# Substitutions in an antibody against a Helicobacter acetyltransferase

A tryptophan lies among several phenylalanines on one face of a Helicobacter acetyltransferase, the target of this antibody Fv. All structures, and all verdicts on whether binding rises, falls or holds, are computed rather than measured.

Target: YKCASYISSKAFVWRNVKIGENCFILEDNTLQPFVEIGNNVTLWSGNHLGHRSIVRDNCFITSHCVISGFCEIGENTFIGVNSCVADNVKIARDNFIALGSVINKNTQENTIYRGNPAEAAKISAKKFCKVGG

Starting antibody: VH: EVQLQESGPSLVKPSQTLSLTCSVTGDSYFGMLWSWIRKFPGNKLEYMGYILVDDSTAYHPSLKSRISITRDTSKNQYYLQLNSVTTEDTATYYCASFFQTVWGAGTTVTVSS VL: DIVLTQSPATLSVTPGDSVSLSCRASQSISNALHWYQQKSHESPRLLIKYASTRMSGIPSRFSGSGSGTDFTLSINSVETEDFGMYFCQQGAPLLSTFGGGTKLEIK

Modelled complex:
């Protein structure tokens, strides 16, 4: 915490975490050992950043995201509410990750990723749940 | 492509509440940040505040006691409410998205008796 | 409160001139400084993000530089379409602020 950054007293920041300048880190964030945060990074409430993961400059991570261990989040990337990133995944720079996305493979630069919006199935719940009997 | 359009009254009396609507069209809902910005007659811009998809908000300290930014996701609309307006609140009001990469056309509000 | 001071307030030039517009922050903001152009009767348009990254579709005659507290927007060979207001904005994570603006006008 060597620069003009805000880090909530209710964030859990492990030893050997490095945080750059001009960051905003709200409550209930967990930054595990050896996490590195670049400059001008925003972490809204309740995120988990797994051990040895790196968040590059200018990233905006909203709330309740889970970044697994050994990930890299490329610069200028936005990660929407309640998204999760599998371990060892590299999110390329200039990405926009929509809310509720599950990212389990490396991404391409300057790309929008979205997944898992709920859609109605054609079969009704009653029909589906009627099994012999 | 995201498009933004402000709507609301062009004239509001002092001490009343200014209410504006930002209507959003296009593919806009994926964890985005929406803000309100105003431009005063002297060409000064003021960032009023923003709202996230989970209703988290941040407001300009000088407005904090009288501003409210809300949303209705079912209508793709974001709202600005500014209480107890004075003539000093006369301005063109803009909504903006994507850290201000897309702006609405703006709506001019005059506060006058 | 981060205050952005733009200078000069007005810059009168002839098309073809090269100009520099200054924005100074009251405290370090790293590279989190953005530049906008606003012409009469138009909404602001983002030109440069993060001090030096030019937005798609913005002519190469526009460039930005600086870090920390001192930032510059340069326009090489001003064209008639470039006249208007220019604003800097600090993109600090908590809450953004704008500079007072520089008017670029024809001499």
């Amino acid at each position: 915490y060597k620069c003009a950054s805000y880090i909530s007293s209710k964030a859990f920041v492990w030893r050997n975490v490095k945080i750059g300048e001009n960051c905003f880190i709200l409550e209930d964030n967990t930054l595990q050992p050896f996490v590195e945060i670049g400059n001008n990074v925003t972490l809204w409430s309740g995120n988990h950043l797994g051990h040895r993961s790196i968040v590059r400059d200018n990233c905006f991570i909203t709330s309740h995201c889970v970044i697994s261990g050994f990930c890299e989040i490329g610069e200028n990337t936005f990660i929407g509410v309640n998204s999760c990133v599998a371990d060892n995944v590299k999110i390329a720079r200039d990405n926009f990750i929509a809310l509720g996305s599950v990212i389990n493979k490396n991404t391409q630069e300057n790309t929008i990723y979205r997944g898992n919006p709920a859609e109605a199935a054609k079969i009704s719940a009653k029909k589906f749940c009627k099994v012999g009997g | 492509e995201v498009q933004l359009q402000e709507s609301g009254p062009s004239l509001v009396k002092p001490s009343q509440t200014l209410s504006l609507t930002c209507s959003v069209t296009g593919d806009s809902y994926f964890g985005m940040l929406w803000s309100w910005i105003r431009k005063f007659p002297g060409n000064k811009l003021e960032y009023m505040g923003y709202i996230l998809v989970d209703d988290s908000t941040a407001y300009h300290p000088s407005l904090k006691s009288r501003i409210s930014i809300t949303r209705d996701t079912s209508k793709n609309q974001y709202y600005l409410q500014l209480n107890s307006v004075t003539t000093e609140d006369t301005a063109t009001y803009y909504c903006a998205s994507f850290f201000q990469t897309v702006w609405g056309a703006g709506t001019t509000v005059t506060v006058s008796s | 409160d981060i205050v952005l001071t733009q200078s000069p307030a007005t810059l009168s030039v002839t098309p073809g001139d090269s100009v520099s517009l200054s924005c100074r922050a009251s405290q370090s903001i790293s590279n989190a400084l953005h530049w906008y152009q606003q012409k009469s009767h138009e909404s602001p348009r983002l030109l440069i993000k993060y001090a030096s990254t030019r937005m798609s579709g913005i002519p190469s005659r526009f460039s930005g530089s600086g870090s920390g507290t001192d930032f510059t927007l340069s326009i090489n060979s001003v064209e008639t379409e470039d006249f208007g207001m220019y604003f800097c904005q600090q993109g600090a994570p908590l809450l953004s602020t704008f500079g007072g603006g520089t008017k670029l006008e024809i001499k």

H: and L: mark the antibody's heavy and light chains, and unprefixed residues belong to the target. Numbering is sequential along each chain. The starting antibody is the first running best.

## 1. L:Pro93Gly

Q: L:Pro93 in CDR-L3 rests against Asn22, Cys23 and Phe24. Briefly, what does L:Pro93Gly do to predicted binding?

A: It improves it, and the substitution is kept. Glycine only grazes Phe24, but L:Gln27 now hydrogen-bonds to Asn22, L:Ala92 meets Asn40, and H:Leu33 reaches Phe78. A more flexible backbone may let the neighbours settle better.

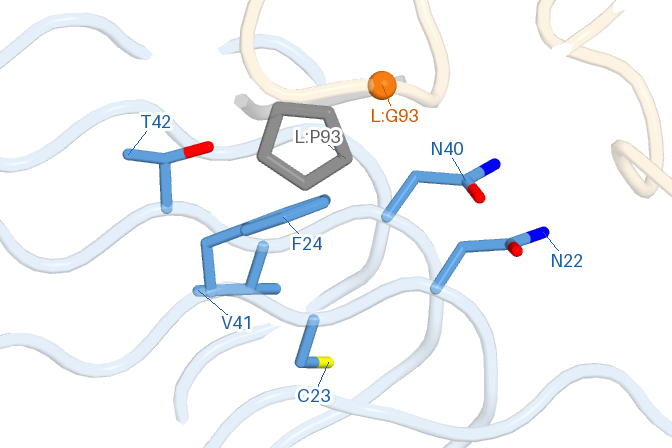
L:Pro93Gly near Asn22, Cys23 and Phe24, with the old side chain gray, the new orange and the target blue. These views use one predicted model apiece and draw its polar contacts as dashes; some don't hold up in repeat predictions, and the text doesn't count them.

## 2. H:Phe98Met, L:Ser30Gln, L:Asn31Val

Q: H:Phe98 in CDR-H3 contacts Phe78 and Phe96. In CDR-L1, L:Ser30 brushes Asn39, Asn40 and Asp57, and L:Asn31 hydrogen-bonds to Asn58. Do these substitutions leave the modelled target bound more firmly?

A: No, far less firmly, and the variant is dropped. No reliable pose emerges. Losing an aromatic ring or a hydrogen-bonding amide could be responsible.

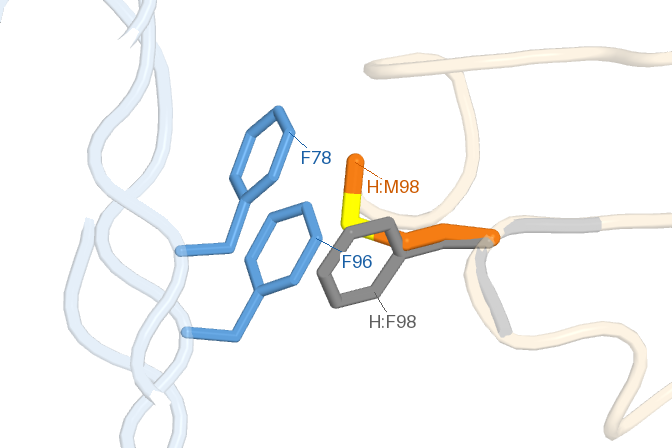
H:Phe98Met beside Phe78 and Phe96, with the variant laid onto the earlier pose.

## 3. H:Asp27Tyr, H:Tyr50Thr, L:Ala32Ser

Q: H:Asp27 in CDR-H1 forms a salt bridge with Arg114, H:Tyr50 in CDR-H2 leans on Trp44 and Phe60, and L:Ala32 in CDR-L1 skims Asn40 and Asn58. Would you expect this variant to loosen the hold?

A: Yes, the predicted hold loosens greatly, and the running best stands. The antibody cannot be placed with confidence. Removing the charge facing Arg114 and the ring against Trp44 are both plausible causes.

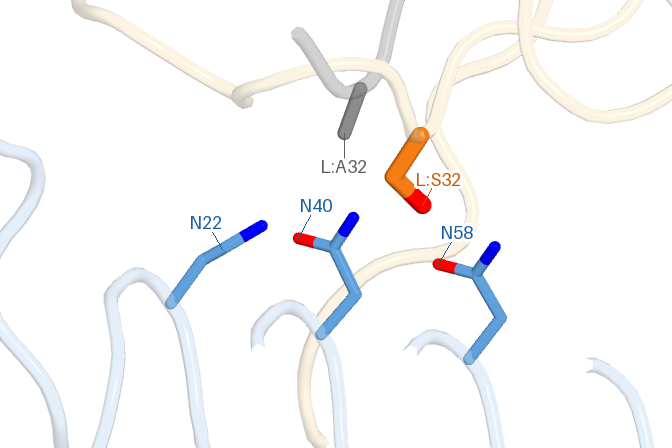
L:Ala32Ser near Asn22, Asn40 and Asn58.

## 4. H:Phe30Glu, H:Leu33Thr, H:Ser56Arg

Q: In CDR-H1, H:Phe30 touches Leu99 and Pro117, and H:Leu33 touches Phe60 and Phe78. H:Ser56 in CDR-H2 lies against Trp44. Should I expect a boost in binding?

A: No, expect a decline, so nothing is kept. H:Glu30 retains only Leu99, H:Thr33 scarcely reaches Phe78, and L:Ala92 leaves Asn40. H:Arg56 stays on Trp44, adding a salt bridge to Glu27 and a hydrogen bond to Ser45. Placing polar groups against a hydrophobic surface probably outweighs those gains.

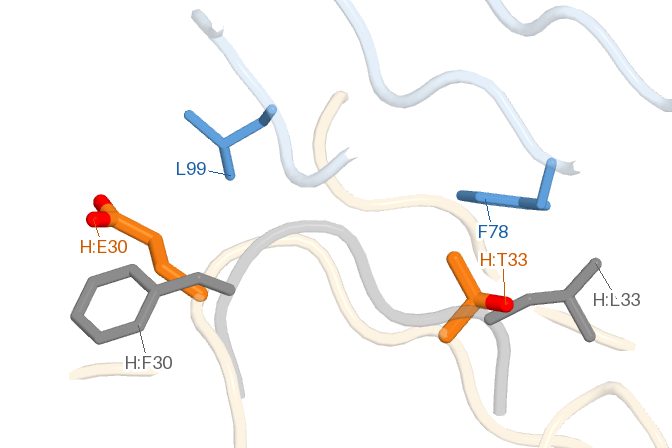
H:Phe30Glu and H:Leu33Thr near Phe78 and Leu99, with the old binder laid onto the new pose.

## 5. H:Tyr50Phe, H:Leu52Met

Q: In CDR-H2, H:Tyr50 contacts Trp44 and Phe60, and H:Leu52 contacts Trp44 and Thr62. With these substitutions, would the antibody hold on more firmly?

A: No, it is predicted to hold about as firmly, and the running best stays. H:Phe50 keeps Trp44 but releases Phe60, which H:Met52 picks up. H:Phe30 loses Pro117, and H:Leu33 loses Phe78. These conservative swaps seem mainly to redistribute packing.

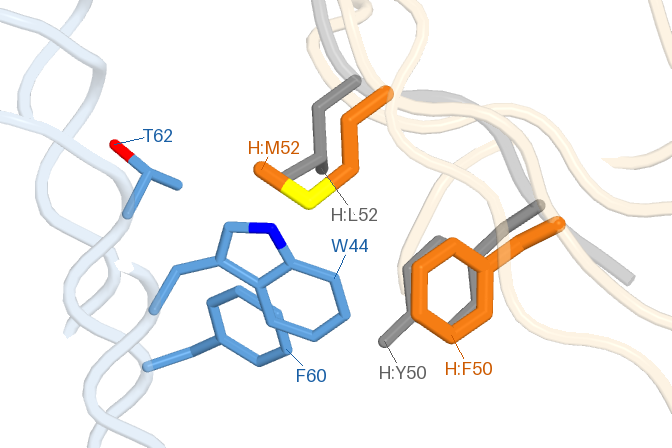
H:Leu52Met and H:Tyr50Phe beside Trp44, Phe60 and Thr62.

## 6. H:Phe30Leu, H:Tyr50Phe, H:Thr101Lys

Q: H:Phe30 sits on Leu99 and Pro117, and H:Tyr50 on Trp44 and Phe60, while H:Thr101 in CDR-H3 makes no steady contact. If I order this variant, should it bind better or worse than the running best?

A: Better, by prediction, and all three substitutions carry forward. H:Leu30 moves onto Phe96 and Ile112, H:Phe50 keeps Trp44, H:Lys101 finds no lasting partner, and L:Gln27 loses its bond to Asn22. Leucine may fit its new hydrophobic patch well, though its effect is not isolated.

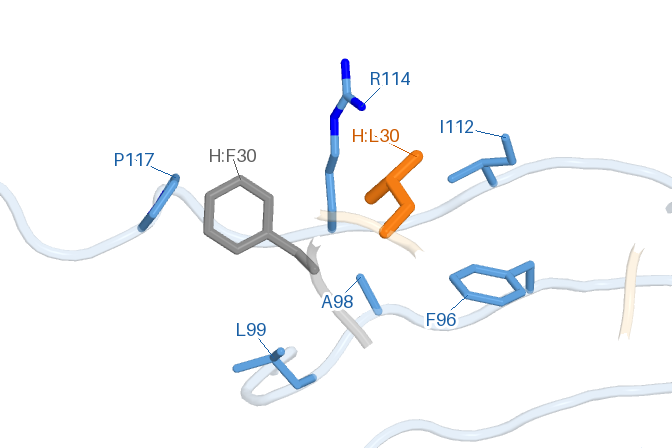
H:Phe30Leu among Phe96, Leu99, Ile112 and Pro117.

## 7. H:Met32Asp, H:Leu33Val, H:Ser56Gly

Q: H:Met32 in CDR-H1 spans Phe78, Gly80, Phe96, Ala98 and Leu99. H:Leu33 touches Phe60, and H:Ser56 lies against Trp44 and hydrogen-bonds to it. In short, what happens to computed binding?

A: It improves, making this the running best. H:Asp32 retains only Phe96, H:Val33 meets Phe78, and H:Gly56 grazes Trp44. H:Phe50 gains Phe60 and L:Gln27 regains Asn22, while L:Leu94 leaves Trp44. With so much packing lost, the contacts do not readily explain the gain.

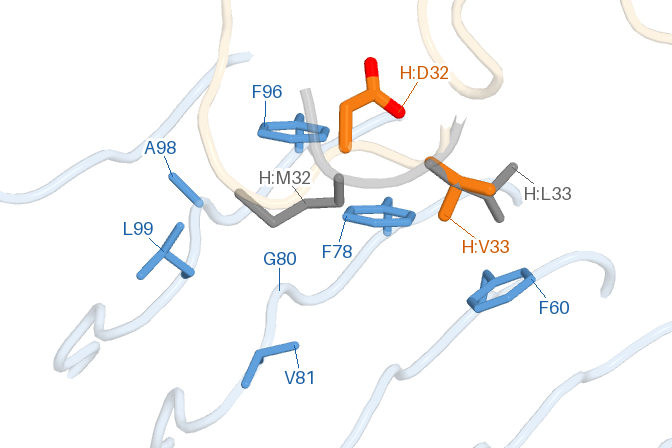
H:Met32Asp and H:Leu33Val near Phe60, Phe78, Phe96 and Leu99.

## 8. H:Ala58Gly, L:Tyr50Arg, L:Ala92Trp

Q: H:Ala58 in CDR-H2 brushes Trp44, L:Tyr50 in CDR-L2 covers Asn58 and Asn76, and L:Ala92 in CDR-L3 touches Asn40. I'm curious: is the target now bound more firmly?

A: No, far less firmly in the model, and the variant is dropped. H:Gly58 loses contact. L:Arg50 keeps Asn76 and pairs with Asp94, but approaches the positive Arg93. L:Trp92 lies across Asn22, Asn39 and Asn40. New backbone hydrogen bonds form there, yet the H:Asp27 bridge to Arg114 disappears, as do the H:Phe50 contact with Phe60 and the L:Gln27 bond to Asn22. Charge repulsion or added bulk may shift the antibody.

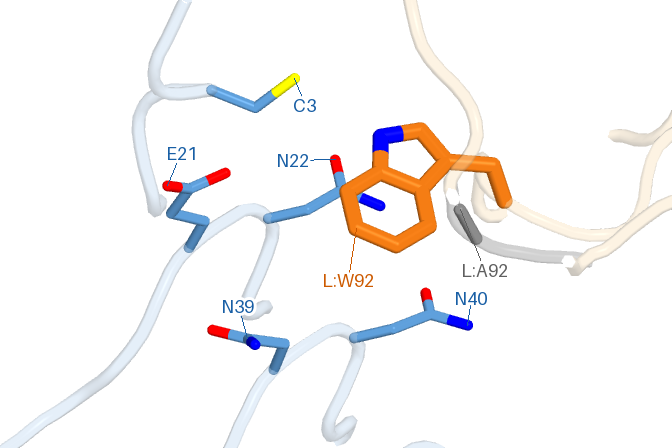
L:Ala92Trp beside Asn22, Asn39 and Asn40.

## 9. H:Gly31Asn, H:Phe98Tyr, L:Tyr50Trp

Q: H:Gly31 in CDR-H1 skims Phe78, Phe96 and Leu99. H:Phe98 rests on Phe60, and L:Tyr50 on Asn58 and Asn76. Would you expect the hold to loosen?

A: No, the predicted hold is about unchanged, and the running best remains. Both new rings preserve the old contacts, H:Asn31 meets Leu99, and L:Leu94 regains Trp44. Exchanging one aromatic for another appears tolerated here.

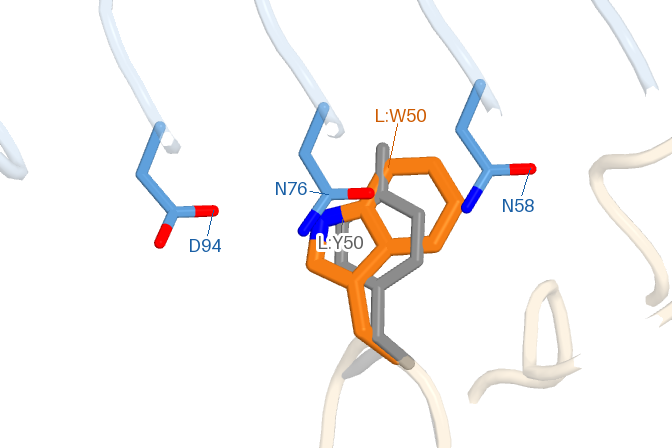
L:Tyr50Trp near Asn58, Asn76 and Asp94.

## 10. H:Gly31His, L:Tyr50Ile, L:Leu94Ser

Q: H:Gly31 lightly touches Phe78, Phe96 and Leu99, L:Tyr50 covers Asn58 and Asn76, and L:Leu94 in CDR-L3 contacts Phe24. Is a boost in binding likely?

A: No, expect a steep decline, and nothing carries forward. The pose is too uncertain to read. Losing the flat ring at L:50 or the hydrophobic contact with Phe24 may matter, as might crowding by histidine.

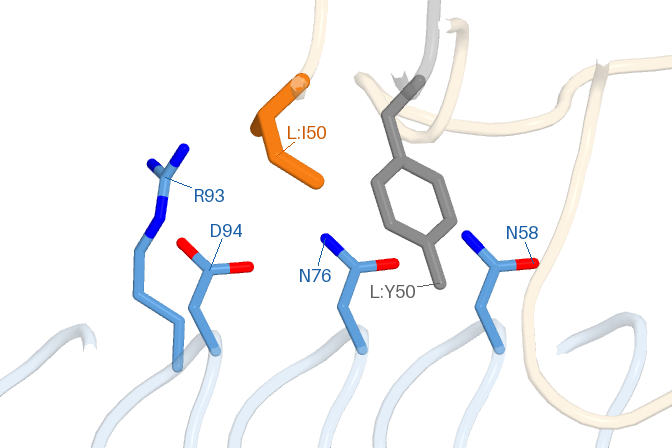
L:Tyr50Ile near Asn58, Asn76, Arg93 and Asp94.

## 11. H:Tyr29Leu, L:Ser30Trp

Q: H:Tyr29 in CDR-H1 lies against Phe96, Ile112 and Arg114, while L:Ser30 grazes Asn40 and Asp57. Were both replaced this way, would the antibody hold on more firmly?

A: No, it is predicted to hold far less firmly, so the running best stands. H:Leu29 makes no steady contact. L:Trp30 spreads over Cys3, Glu21, Asn22, Asn39 and Asn40. Hydrogen bonds from L:Gln27 and L:Ser28 give way to others from L:Gly91 and L:Ala92. The bulky ring may displace its loop, while H:29 gives up its contacts for nothing in return.

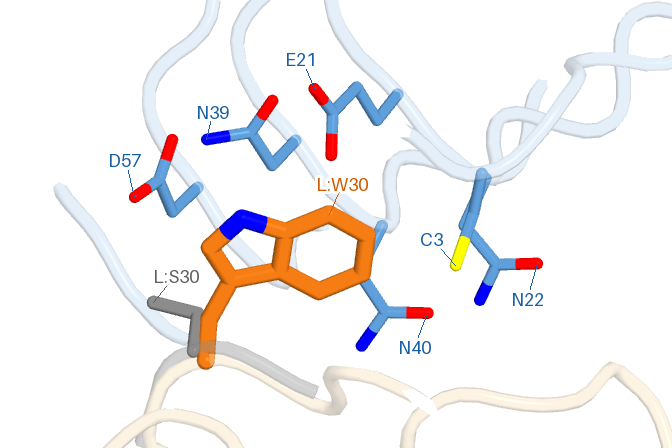
L:Ser30Trp among Cys3, Glu21, Asn22, Asn39 and Asn40.

## 12. H:Leu52Tyr, H:Asp54Thr

Q: In CDR-H2, H:Leu52 nestles against Trp44, Phe60 and Thr62, and H:Asp54 hydrogen-bonds to Ser63. Before I order it, does this variant bind better or worse?

A: Worse; predicted binding drops, and it is set aside. H:Tyr52 hydrogen-bonds to Thr62 and touches Val81 but leaves both aromatics. H:Thr54 trades the Ser63 bond for contact with Val81. H:Asp32 loses Phe96 and H:Phe50 loses Phe60, although L:Leu94 gains Trp44. Poorer coverage of the aromatic patch and the lost Ser63 bond may both contribute.

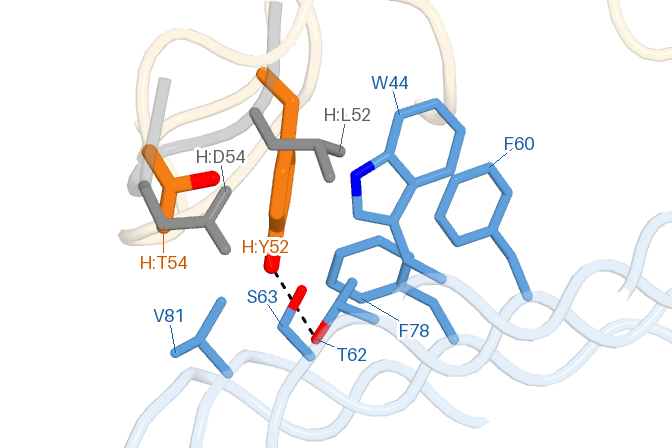
H:Leu52Tyr and H:Asp54Thr near Trp44, Phe60, Thr62, Ser63 and Val81.

## 13. H:Tyr29Glu, H:Gly31Ile

Q: H:Tyr29 contacts Phe96, Ile112 and Arg114, and H:Gly31 just reaches Phe78, Phe96 and Leu99. Briefly, what is the predicted effect on binding?

A: It improves, and both substitutions are kept. H:Glu29 forms a salt bridge with Arg114, and H:Ile31 settles on Leu99. H:Leu30 gains Ile112 and H:Phe99 gains Asn76 and Thr77, while H:Phe50 releases Phe60. Unlike leucine, glutamate offers a charge pair in exchange for the ring. That pairing, isoleucine's hydrophobic contact, or both could explain the gain.

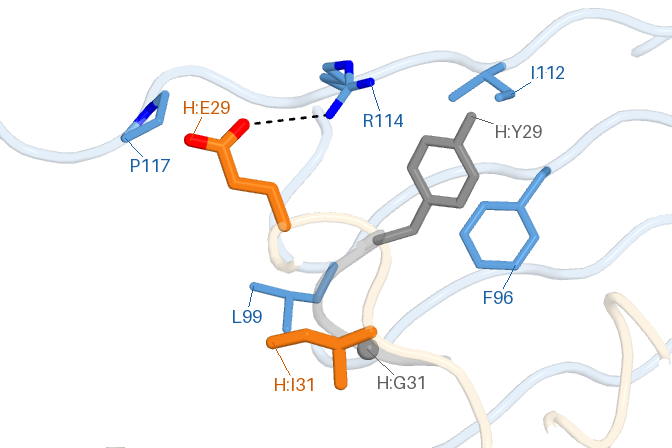
H:Tyr29Glu and H:Gly31Ile near Phe96, Leu99, Ile112 and Arg114.

## 14. H:Phe50Val

Q: H:Phe50 rests on Trp44. I'd welcome your view: does H:Phe50Val leave the target bound more firmly?

A: No, less firmly in the model, so phenylalanine stays. H:Val50 has no steady contact, although L:Leu94 gains Phe60. This lone substitution suggests that valine is too short to reach Trp44.

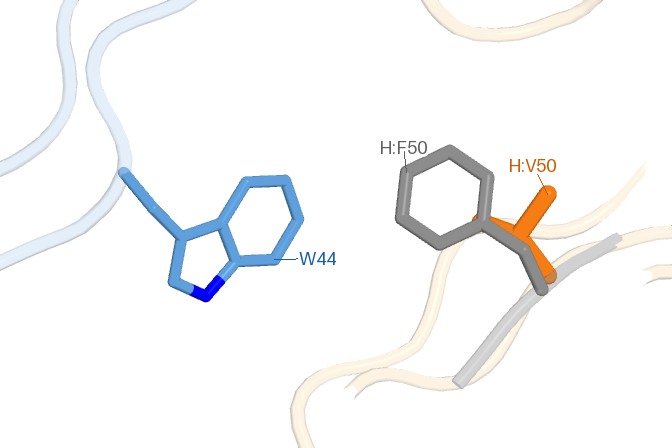
H:Phe50Val beside Trp44.

## What this target wants

The overall best is variant 13, predicted to bind far better than the start, with a confidently modelled interface. It carries H:Tyr29Glu, H:Phe30Leu, H:Gly31Ile, H:Met32Asp, H:Leu33Val, H:Tyr50Phe, H:Ser56Gly, H:Thr101Lys and L:Pro93Gly.

Final antibody: VH: EVQLQESGPSLVKPSQTLSLTCSVTGDSELIDVWSWIRKFPGNKLEYMGFILVDDGTAYHPSLKSRISITRDTSKNQYYLQLNSVTTEDTATYYCASFFQKVWGAGTTVTVSS VL: DIVLTQSPATLSVTPGDSVSLSCRASQSISNALHWYQQKSHESPRLLIKYASTRMSGIPSRFSGSGSGTDFTLSINSVETEDFGMYFCQQGAGLLSTFGGGTKLEIK

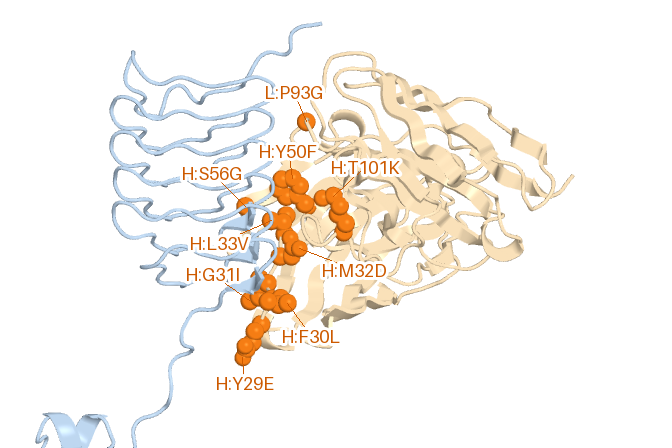
The final complex, with the target pale blue, the antibody pale orange and the side chains that differ from the start as orange spheres.

The predictions favor hydrophobic cover for the target's aromatic face: a ring at H:50 against Trp44, rings at H:98 and H:99 against Phe60, Phe78 and Phe96, and aliphatic side chains at H:30, H:31, H:33 and H:52. Around that core, they favor acids at H:27 and H:29 for Arg114, and hydrogen-bonding side chains at H:54 for Ser63 and L:31 for Asn58. They also favor an aromatic at L:50 over Asn58 and Asn76, glycine at L:93, and leucine at L:94 against Phe24.

They disfavor shrinking H:50. Less certainly, because these substitutions came in groups, they disfavor polar residues at H:30 and H:33, tyrosine at H:52, losing the ring at H:98 or L:50, and tryptophan at L:30 or L:92, even where it adds contacts.